Scientist: The target is the FAD-binding domain of Coccidioides immitis NADH-cytochrome b5 reductase 2: QGWVDLKLAGIETLSHNVKRFRFEFPDSESVSGLHIASALLTKYKGPKDEKPTIRPYTPVSEEEQPGYLDLVVKQYPNGPMSTHLHNMAVGQQLSFKGPIPKYPWE

The starting antibody Fv is: VH: QVQLVQSGAEVKKPGASVKVSCKAFGYNINAPLLHWVRQAPGQGLEWVGWIFPALEYPNYAQKFQGRVTMTRDTSISTAYMELSRLRSDDTAVYYCARDLQDTLALPIWGQGTMVTVSS VL: DIQMTQSPSSVSASVGDRVTIACRASESIRNRLNWYQQRPGKAPQLLIYAASTLESGVPSRFSGSGSGTDFTLTINSLQPEDFATYYCQQDKNSSFTFGGGTKLEIK

Structure prediction before any mutation:
């Protein structure tokens, strides 16, 4: 299963270094085939990077929620992905890779 | 407390395969990346790759591409590294190590598994 | 891949000395550099991450500096337990490389 680009649709500041990020799936009707997992991979390649940054995160949104997922992310000053997330603007995209579906889940 | 415990020493002949296990205690093996690093006798550290256990998604160092397979069994909190077509220069101590948070420094290491490849 | 070059490969020093170990990356890695200490027969231990941040429990005589391509580990006032091998490691992206190591020996 490949990487899916999700569009940042909303940002909520929860504290001085914690934000909630809402990422929308590209086609809300086709999202029914994606599973919200306990952990996902995120990927970002900056313009000066030779290789991408890949880091795991656990969504906080409900498993059955169609159309989007939410991340609550603490910014770590030395964390390349958490810093990237905290600098993102609404409308920008981030690549995600979710778990392979299991029979008992669907 | 957080701990990684590895399987015991192995002696193999050239051409064989070896599968080293790494059992996690005190944390959810699915959350962080798990790395494998080896060290030949008298030599430096060499990164073999990492696995994201939640997805069984590996990322291998180029040198090992095609010979290494990283897997896991989440039901027993255990990760595996299998190295095939062994050669004498694969003789090394193999470590598993976990990273932490968004920084990929390796604060927690297993005790190491000596793999000896000899004819 | 990003190549990491450590120098010197070994250094001989006395208790109380100040020692500096260098690590150079083949391309800019900003502050994405970690230092490890390995005592004989033991697994490596993290000393410093993000170039200059000491891991919890690491004595203040250890310090890291540098950014971009050139990095330094400094040990002030060497103690007997500091005689070990030291490795740098880059963690910029999704793959890692270690330096070749620097063995610190008692003079």
């Amino acid at each position: 299963q490949g990487w899916v680009d999700l569009k940042l649709a909303g940002i909520e500041t929860l504290s001085h270094n914690v934000k909630r990020f809402r990422f929308e799936f590209p086609d809300s009707e086709s999202v029914s085939g994606l599973h919200i997992a306990s952990a996902l991979l995120t990927k970002y390649k900056g313009p000066k990077d030779e290789k991408p940054t890949i880091r795991p995160y656990t969504p906080v949104s409900e498993e059955e929620q169609p159309g989007y997922l939410d991340l609550v992310v603490k910014q770590y000053p030395n964390g390349p992905m958490s810093t990237h997330l905290h600098n993102m603007a609404v409308g920008q995209q981030l690549s995600f890779k979710g778990p392979i579906p299991k029979y008992p889940w669907e | 407390q957080v701990q990684l415990v590895q399987s015991g020493a192995e002696v193999k002949k050239p051409g064989a395969s070896v599968k080293v296990s790494c059992k996690a205690f005190g944390y959810n093996i699915n959350a962080p990346l798990l790395h494998w690093v080896r060290q030949a006798p008298g030599q430096g550290l060499e990164w073999v790759g990492w696995i994201f256990p939640a997805l069984e998604y590996p990322n291998y160092a180029q040198k090992f591409q095609g010979r290494v397979t990283m897997t896991r069994d989440t039901s027993i909190s255990t990760a595996y590294m299998e190295l095939s077509r062994l050669r004498s220069d694969d003789t090394a101590v193999y470590y598993c190590a976990r990273d932490l948070q968004d920084t990929l420094a390796l604060p927690i290491w297993g005790q190491g598994t000596m793999v000896t490849v000899s004819s | 891949d990003i190549q990491m070059t450590q120098s010197p490969s070994s250094v001989s020093a006395s208790v109380g000395d100040r020692v500096t170990i260098a690590c150079r990356a083949s391309e800019s890695i900003r502050n994405r550099l970690n230092w490890y200490q390995q005592r004989p027969g033991k697994a490596p231990q993290l000393l410093i991450y993000a170039a200059s941040t000491l891991e919890s429990g690491v004595p203040s005589r250890f310090s890291g500096s540098g950014s971009g391509t050139d990095f330094t580990l400094t040990i002030n006032s060497l103690q007997p337990e500091d005689f070990a091998t030291y490795y740098c490691q880059q963690d910029k992206n999704s793959s890692f490389t270690f330096g070749g190591g620097t063995k610190l020996e008692i003079k």

Where do they meet?

Colleague: Numbering runs sequentially along each chain, and antibody residues carry VH or VL. CDR-H2 covers the target's Leu41, Ile54 and Pro56, CDR-H3 meets Arg55 and Gly79 to Ser82, and VL reaches Lys51 and Asn78. All structures and effects here are computed predictions, judged at the interface rather than measured.

Scientist: VH Phe52 rests against Ala39, Leu40, Leu41 and Pro56, and VH Leu104 against Arg55. If we make VH Phe52→Asn and VH Leu104→Gly, do we lose affinity?

Colleague: Yes, predicted affinity falls sharply. No reliable pose emerges, perhaps because both replacements remove hydrophobic surface.

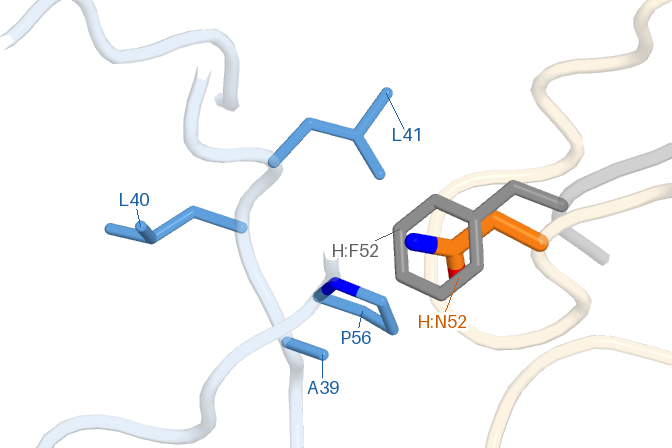
VH Phe52→Asn, with the old side chain gray, the new one orange, and target Ala39, Leu40, Leu41 and Pro56 blue. Dashes in these pictures mark polar contacts in a single prediction; the text counts only contacts that most of the models share.

Scientist: VH Trp50 touches Ile54, and VH Tyr57 touches Leu41 and Lys97. What is the net effect of VH Trp50→Leu with VH Tyr57→Ser?

Colleague: A large net loss in predicted binding. The mutant cannot be placed confidently; smaller side chains probably cover this patch poorly.

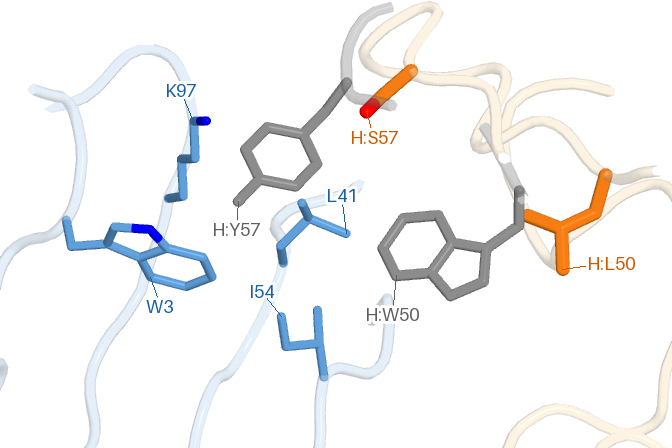
VH Trp50→Leu and VH Tyr57→Ser beside target Trp3, Leu41, Ile54 and Lys97.

Scientist: VH Leu100 has no steady contact, while VL Ser94 hydrogen-bonds to Pro52 and touches Ile54. Is VH Leu100→Ile with VL Ser94→Asp harmful or helpful?

Colleague: Very helpful in the prediction, and this becomes the running best. VL Asp94 forms a salt bridge with Arg55, VL Glu27 no longer sits near the like-charged Glu50, and VH Ile100 makes no steady contact. The charge pairing is a plausible cause, though neither replacement is tested alone.

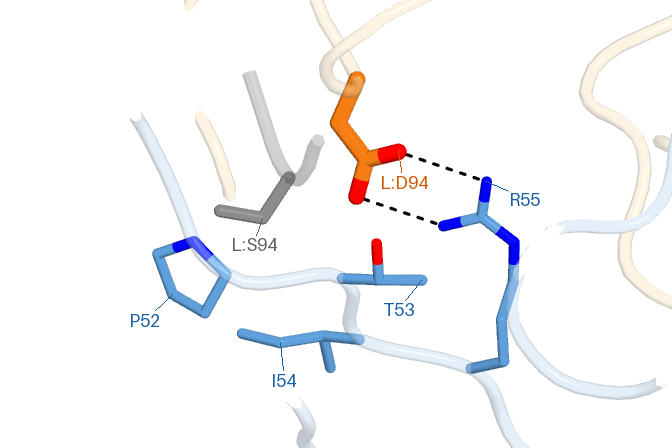
VL Ser94→Asp beside target Pro52 to Arg55.

Scientist: VL Ala50 touches Asn78, while VH Trp50 and VH Phe52 cover the hydrophobic patch. Tell me whether VH Trp50→Val, VH Phe52→Leu and VL Ala50→Trp together gain or lose affinity.

Colleague: They lose much predicted affinity, leaving no trustworthy pose. Lost aromatic packing or crowding near Asn78 could be responsible.

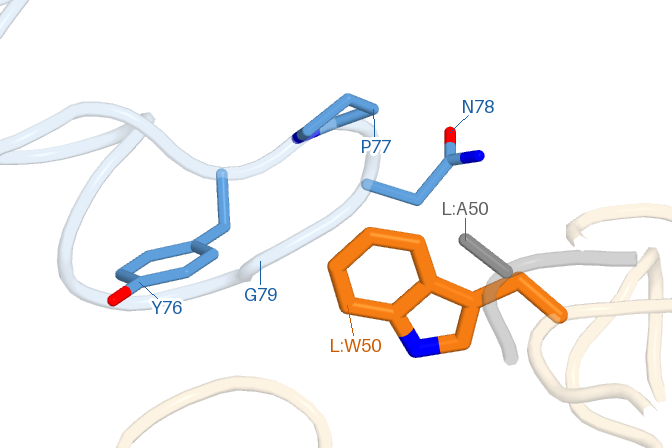
VL Ala50→Trp beside target Tyr76 to Gly79.

Scientist: VH Tyr57 now touches Trp3, Leu41, Ile54 and Lys97. VH Asp102 pairs with Arg55 and hydrogen-bonds to Met81 and Ser82. What happens with VH Tyr57→Phe and VH Asp102→Phe?

Colleague: Binding is expected to deteriorate greatly. The pose is uncertain, but phenylalanine cannot supply the carboxylate's salt bridge or hydrogen bonds, which may explain it.

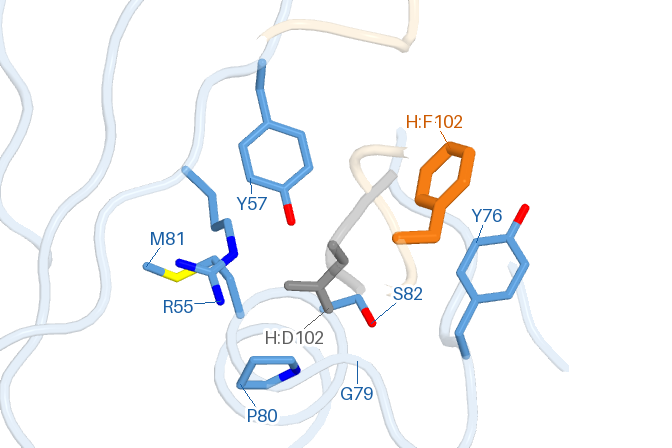
VH Asp102→Phe beside target Arg55, Met81 and Ser82.

Scientist: VL Asn31 lies against Asn78, and VH Tyr57 against the Leu41 patch. If we make VH Tyr57→Arg and VL Asn31→Asp, do we lose affinity?

Colleague: Yes, computed affinity drops steeply. VH Arg57 only grazes Trp3, Leu41 and Ile54, and VL Asp31 only grazes Pro77 and Asn78. A positive charge probably suits a greasy patch beside Lys97 poorly.

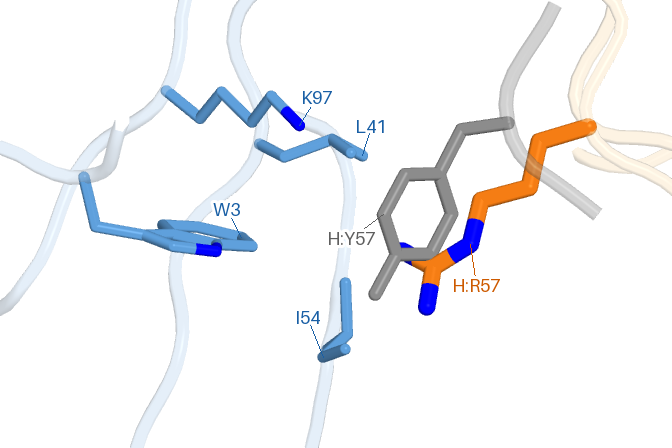
VH Tyr57→Arg beside target Trp3, Leu41, Ile54 and Lys97.

Scientist: VH Leu33 touches Pro56, VL Arg32 touches Pro80, and VL Asp94 pairs with Arg55. What is the net effect of VH Leu33→Gly, VL Arg32→Gly and VL Asp94→Glu?

Colleague: A net loss in modelled binding. VL Glu94 keeps the salt bridge, but the glycines give up the proline contacts and the pose shifts, so lost packing seems the likelier cause.

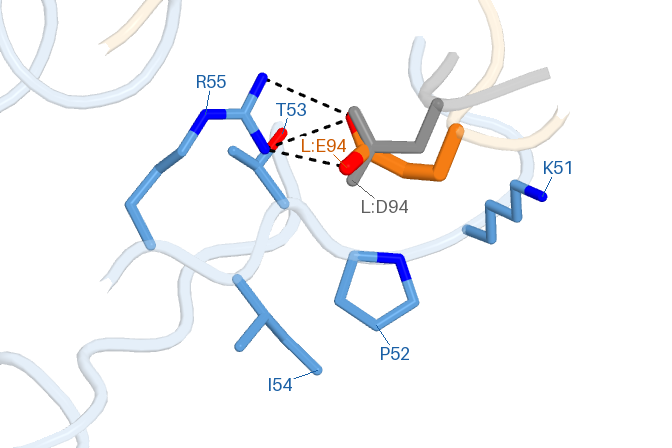
VL Asp94→Glu beside target Lys51 to Arg55.

Scientist: With VH Leu33 on Pro56 and VL Asn31 on Asn78, is VH Leu33→Thr plus VL Asn31→Phe harmful or helpful?

Colleague: Harmful, by prediction. VL Phe31 still meets Asn78, but VH Thr33 hardly reaches Pro56, and some CDR-H2 contacts disappear. Threonine, like glycine, may be too short there.

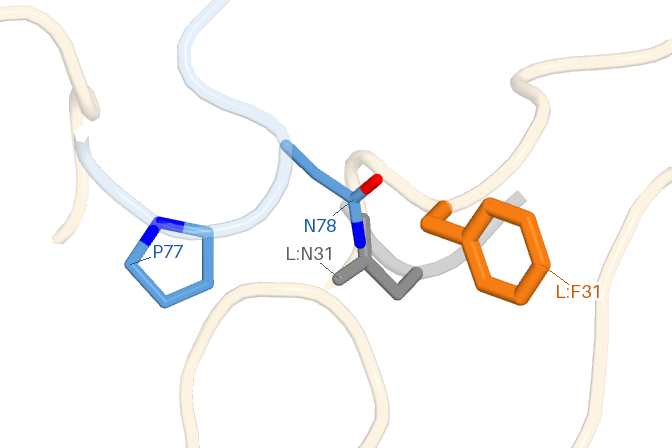
VL Asn31→Phe beside target Pro77 and Asn78.

Scientist: VH Asp102 bonds to Arg55, Met81 and Ser82, and VL Arg32 rests on Pro80. Tell me whether VH Asp102→Met with VL Arg32→Val gains or loses affinity.

Colleague: It loses predicted affinity heavily, with no dependable pose. Methionine, like phenylalanine, lacks the charge this site seems to want.

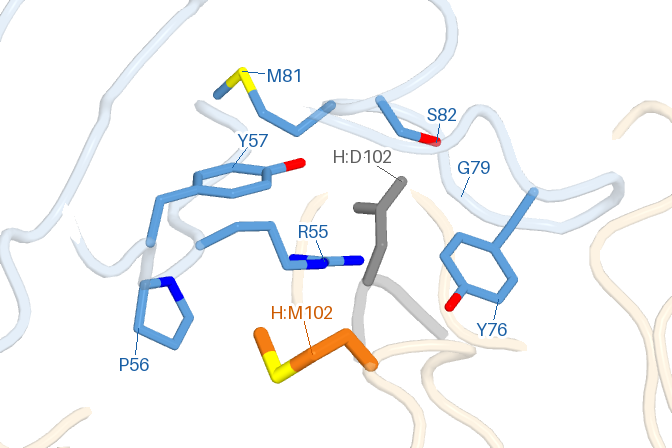
VH Asp102→Met beside target Arg55, Met81 and Ser82.

Scientist: VH Leu55 touches Leu41, Lys97 and Gly98, sharing Leu41 with VH Phe52 and VH Tyr57. What happens with VH Phe52→His, VH Leu55→Gln and VH Tyr57→Leu?

Colleague: Modelled binding deteriorates badly. The new residues reach only Leu41, VH Leu57 faintly, which suggests that broad nonpolar coverage matters.

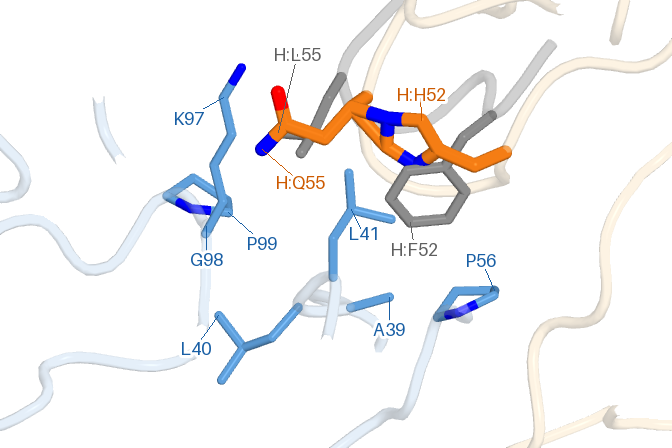
VH Phe52→His and VH Leu55→Gln beside target Leu41, Pro56 and Lys97.

Scientist: VH Tyr57 covers its patch, VL Ala50 touches Asn78, and VL Asn93 brushes Lys51. If we make VH Tyr57→Arg, VL Ala50→Val and VL Asn93→His, do we lose affinity?

Colleague: Yes, predicted affinity falls a long way. No pose is clear enough to show why, though suspicion again falls on the arginine.

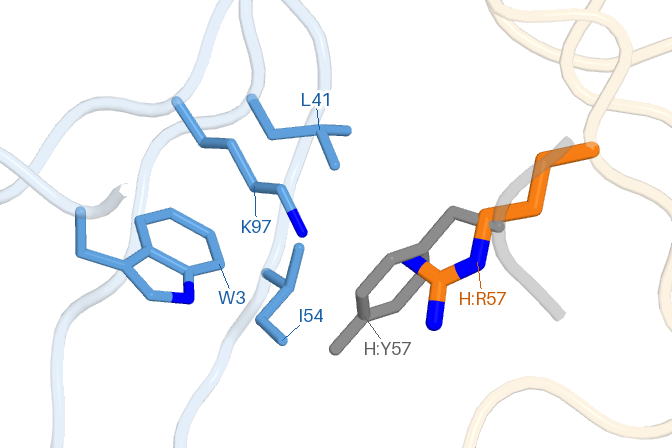
VH Tyr57→Arg beside target Trp3, Leu41, Ile54 and Lys97.

Scientist: VH Phe52 contacts Ala39 to Leu41 and Pro56, while VL Tyr49 skims Asn78. What is the net effect of VH Phe52→Trp and VL Tyr49→Gln?

Colleague: A large net loss in computed binding. Both positions keep their contacts, but VH Leu55 loses Leu41, Lys97 and Gly98, and VL Glu27 nears Glu50. The bigger ring may dislodge its neighbour.

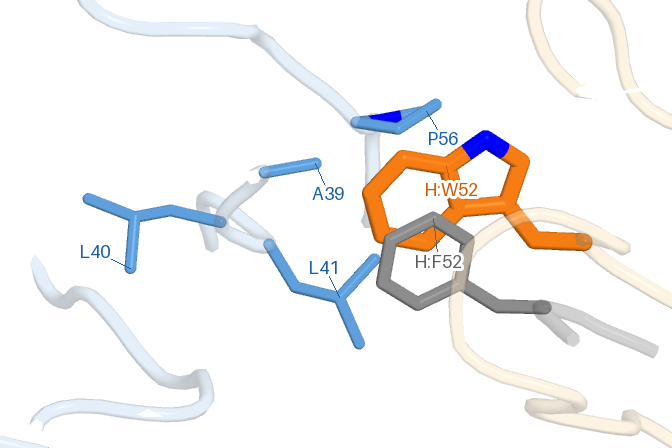
VH Phe52→Trp beside target Ala39, Leu40, Leu41 and Pro56.

Scientist: VH Leu104 leans on Arg55, and VL Tyr49 skims Asn78. Is VH Leu104→Thr with VL Tyr49→Trp harmful or helpful?

Colleague: Harmful in the prediction. VH Thr104 scarcely reaches Arg55, and VL Trp49 only brushes Pro77. As with the earlier glycine, shortening VH Leu104 may cost useful packing.

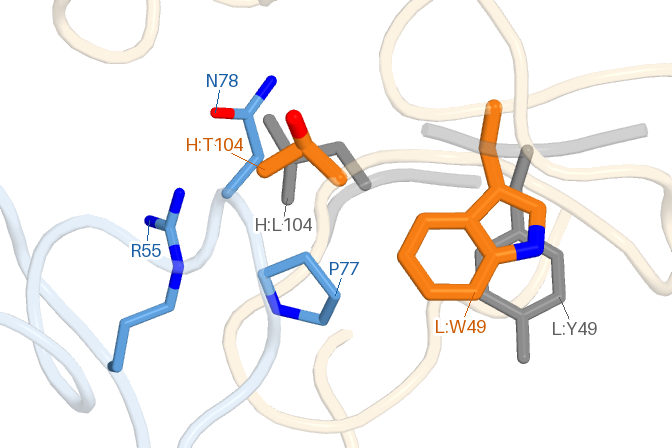
VH Leu104→Thr and VL Tyr49→Trp beside target Arg55, Pro77 and Asn78.

Scientist: VH Pro32 grazes Pro56, and VL Asp91 has no steady contact. Tell me whether VH Pro32→His with VL Asp91→Thr gains or loses affinity.

Colleague: It gains predicted affinity and becomes the running best. Neither new residue steadily touches the target. VL Ala50 now meets Pro77, but the contacts do not really explain the gain.

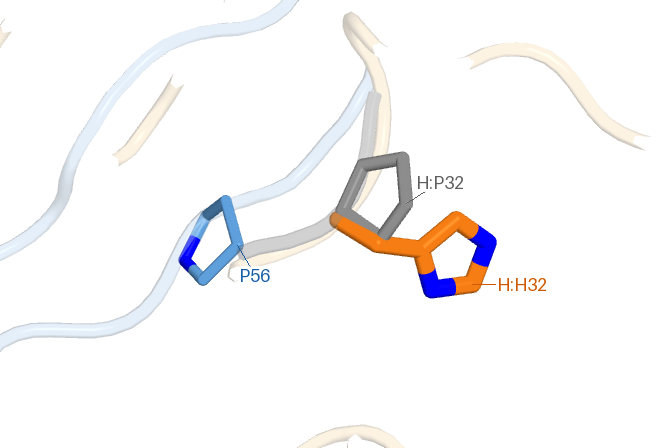
VH Pro32→His beside target Pro56.

Scientist: VH Gln101 hydrogen-bonds to Pro56's backbone and touches the target's Tyr57. VL Asn31 touches Asn78, and VL Phe96 has no steady contact. What happens with VH Gln101→Gly, VL Asn31→Gly and VL Phe96→Ile?

Colleague: Binding is expected to improve, and all three join the running best. VH Gly101 only grazes Arg55 and VL Ile96 has no steady contact, but VL Gly31 and VL Ala50 gain backbone hydrogen bonds to Asn78. Glycine may let the VL backbone approach more closely.

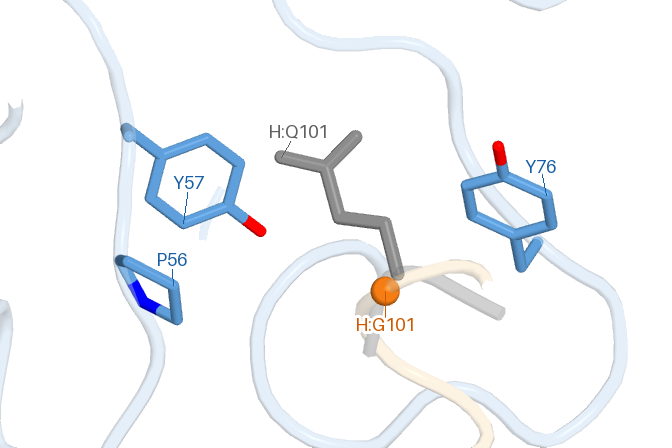
VH Gln101→Gly beside target Pro56, Tyr57 and Tyr76.

Scientist: VH Ala54 lightly touches Ala39, as VL Thr53 does Pro77 and VL Asn93 does Asp49 to Lys51. If we make VH Ala54→Gly, VL Thr53→Asn and VL Asn93→Ser, do we lose affinity?

Colleague: No, predicted affinity is roughly kept, and the running best stands. Of the three, only VL Asn53 still brushes the target. VL Ala50 loses its hydrogen bond, perhaps offset by VL Glu27 moving away from Glu50.

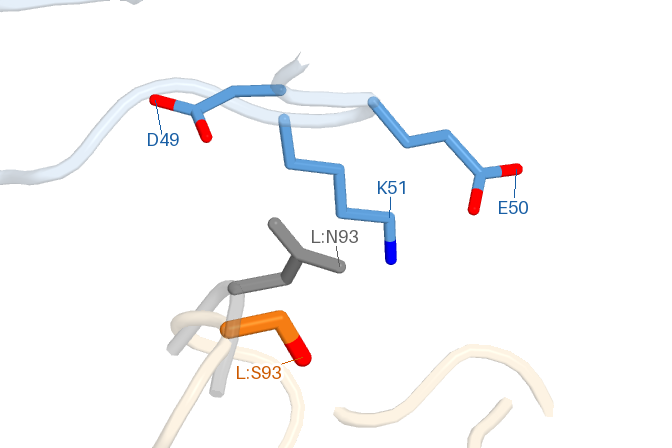
VL Asn93→Ser beside target Asp49, Glu50 and Lys51.

Scientist: Which mutant is best overall?

Colleague: The one carrying VH Pro32→His, VH Leu100→Ile, VH Gln101→Gly, VL Asn31→Gly, VL Asp91→Thr, VL Ser94→Asp and VL Phe96→Ile. Its interface is confidently modelled, and its predicted binding is far better than the starting design's. Its sequence is: VH: QVQLVQSGAEVKKPGASVKVSCKAFGYNINAHLLHWVRQAPGQGLEWVGWIFPALEYPNYAQKFQGRVTMTRDTSISTAYMELSRLRSDDTAVYYCARDIGDTLALPIWGQGTMVTVSS VL: DIQMTQSPSSVSASVGDRVTIACRASESIRGRLNWYQQRPGKAPQLLIYAASTLESGVPSRFSGSGSGTDFTLTINSLQPEDFATYYCQQTKNDSITFGGGTKLEIK

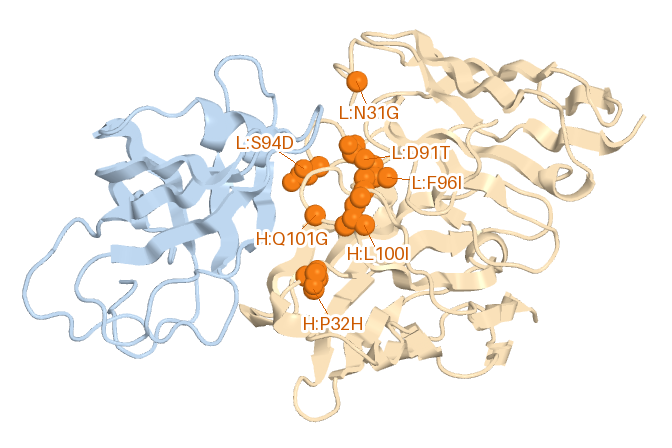
The final complex, with the target pale blue, the binder pale orange and side chains that differ from the start as orange spheres.

Scientist: What does this target want from a binder?

Colleague: The predictions favor carboxylates at VH 102 and VL 94 around Arg55, the former also bonding to Met81 and Ser82. They favor aromatic VH Trp50, VH Phe52 and VH Tyr57 over the Leu41, Ile54 and Pro56 patch, supported by VH Leu33 and VH Leu55, with VH Leu104 against Arg55. Near Asn78 they favor small residues, VL Gly31 and VL Ala50, bonding through their backbones.

They disfavor a nonpolar VH 102, arginine at VH 57, shortening those leucines, and either shrinking or enlarging VH Phe52. Because every mutant combines replacements, each preference remains an inference.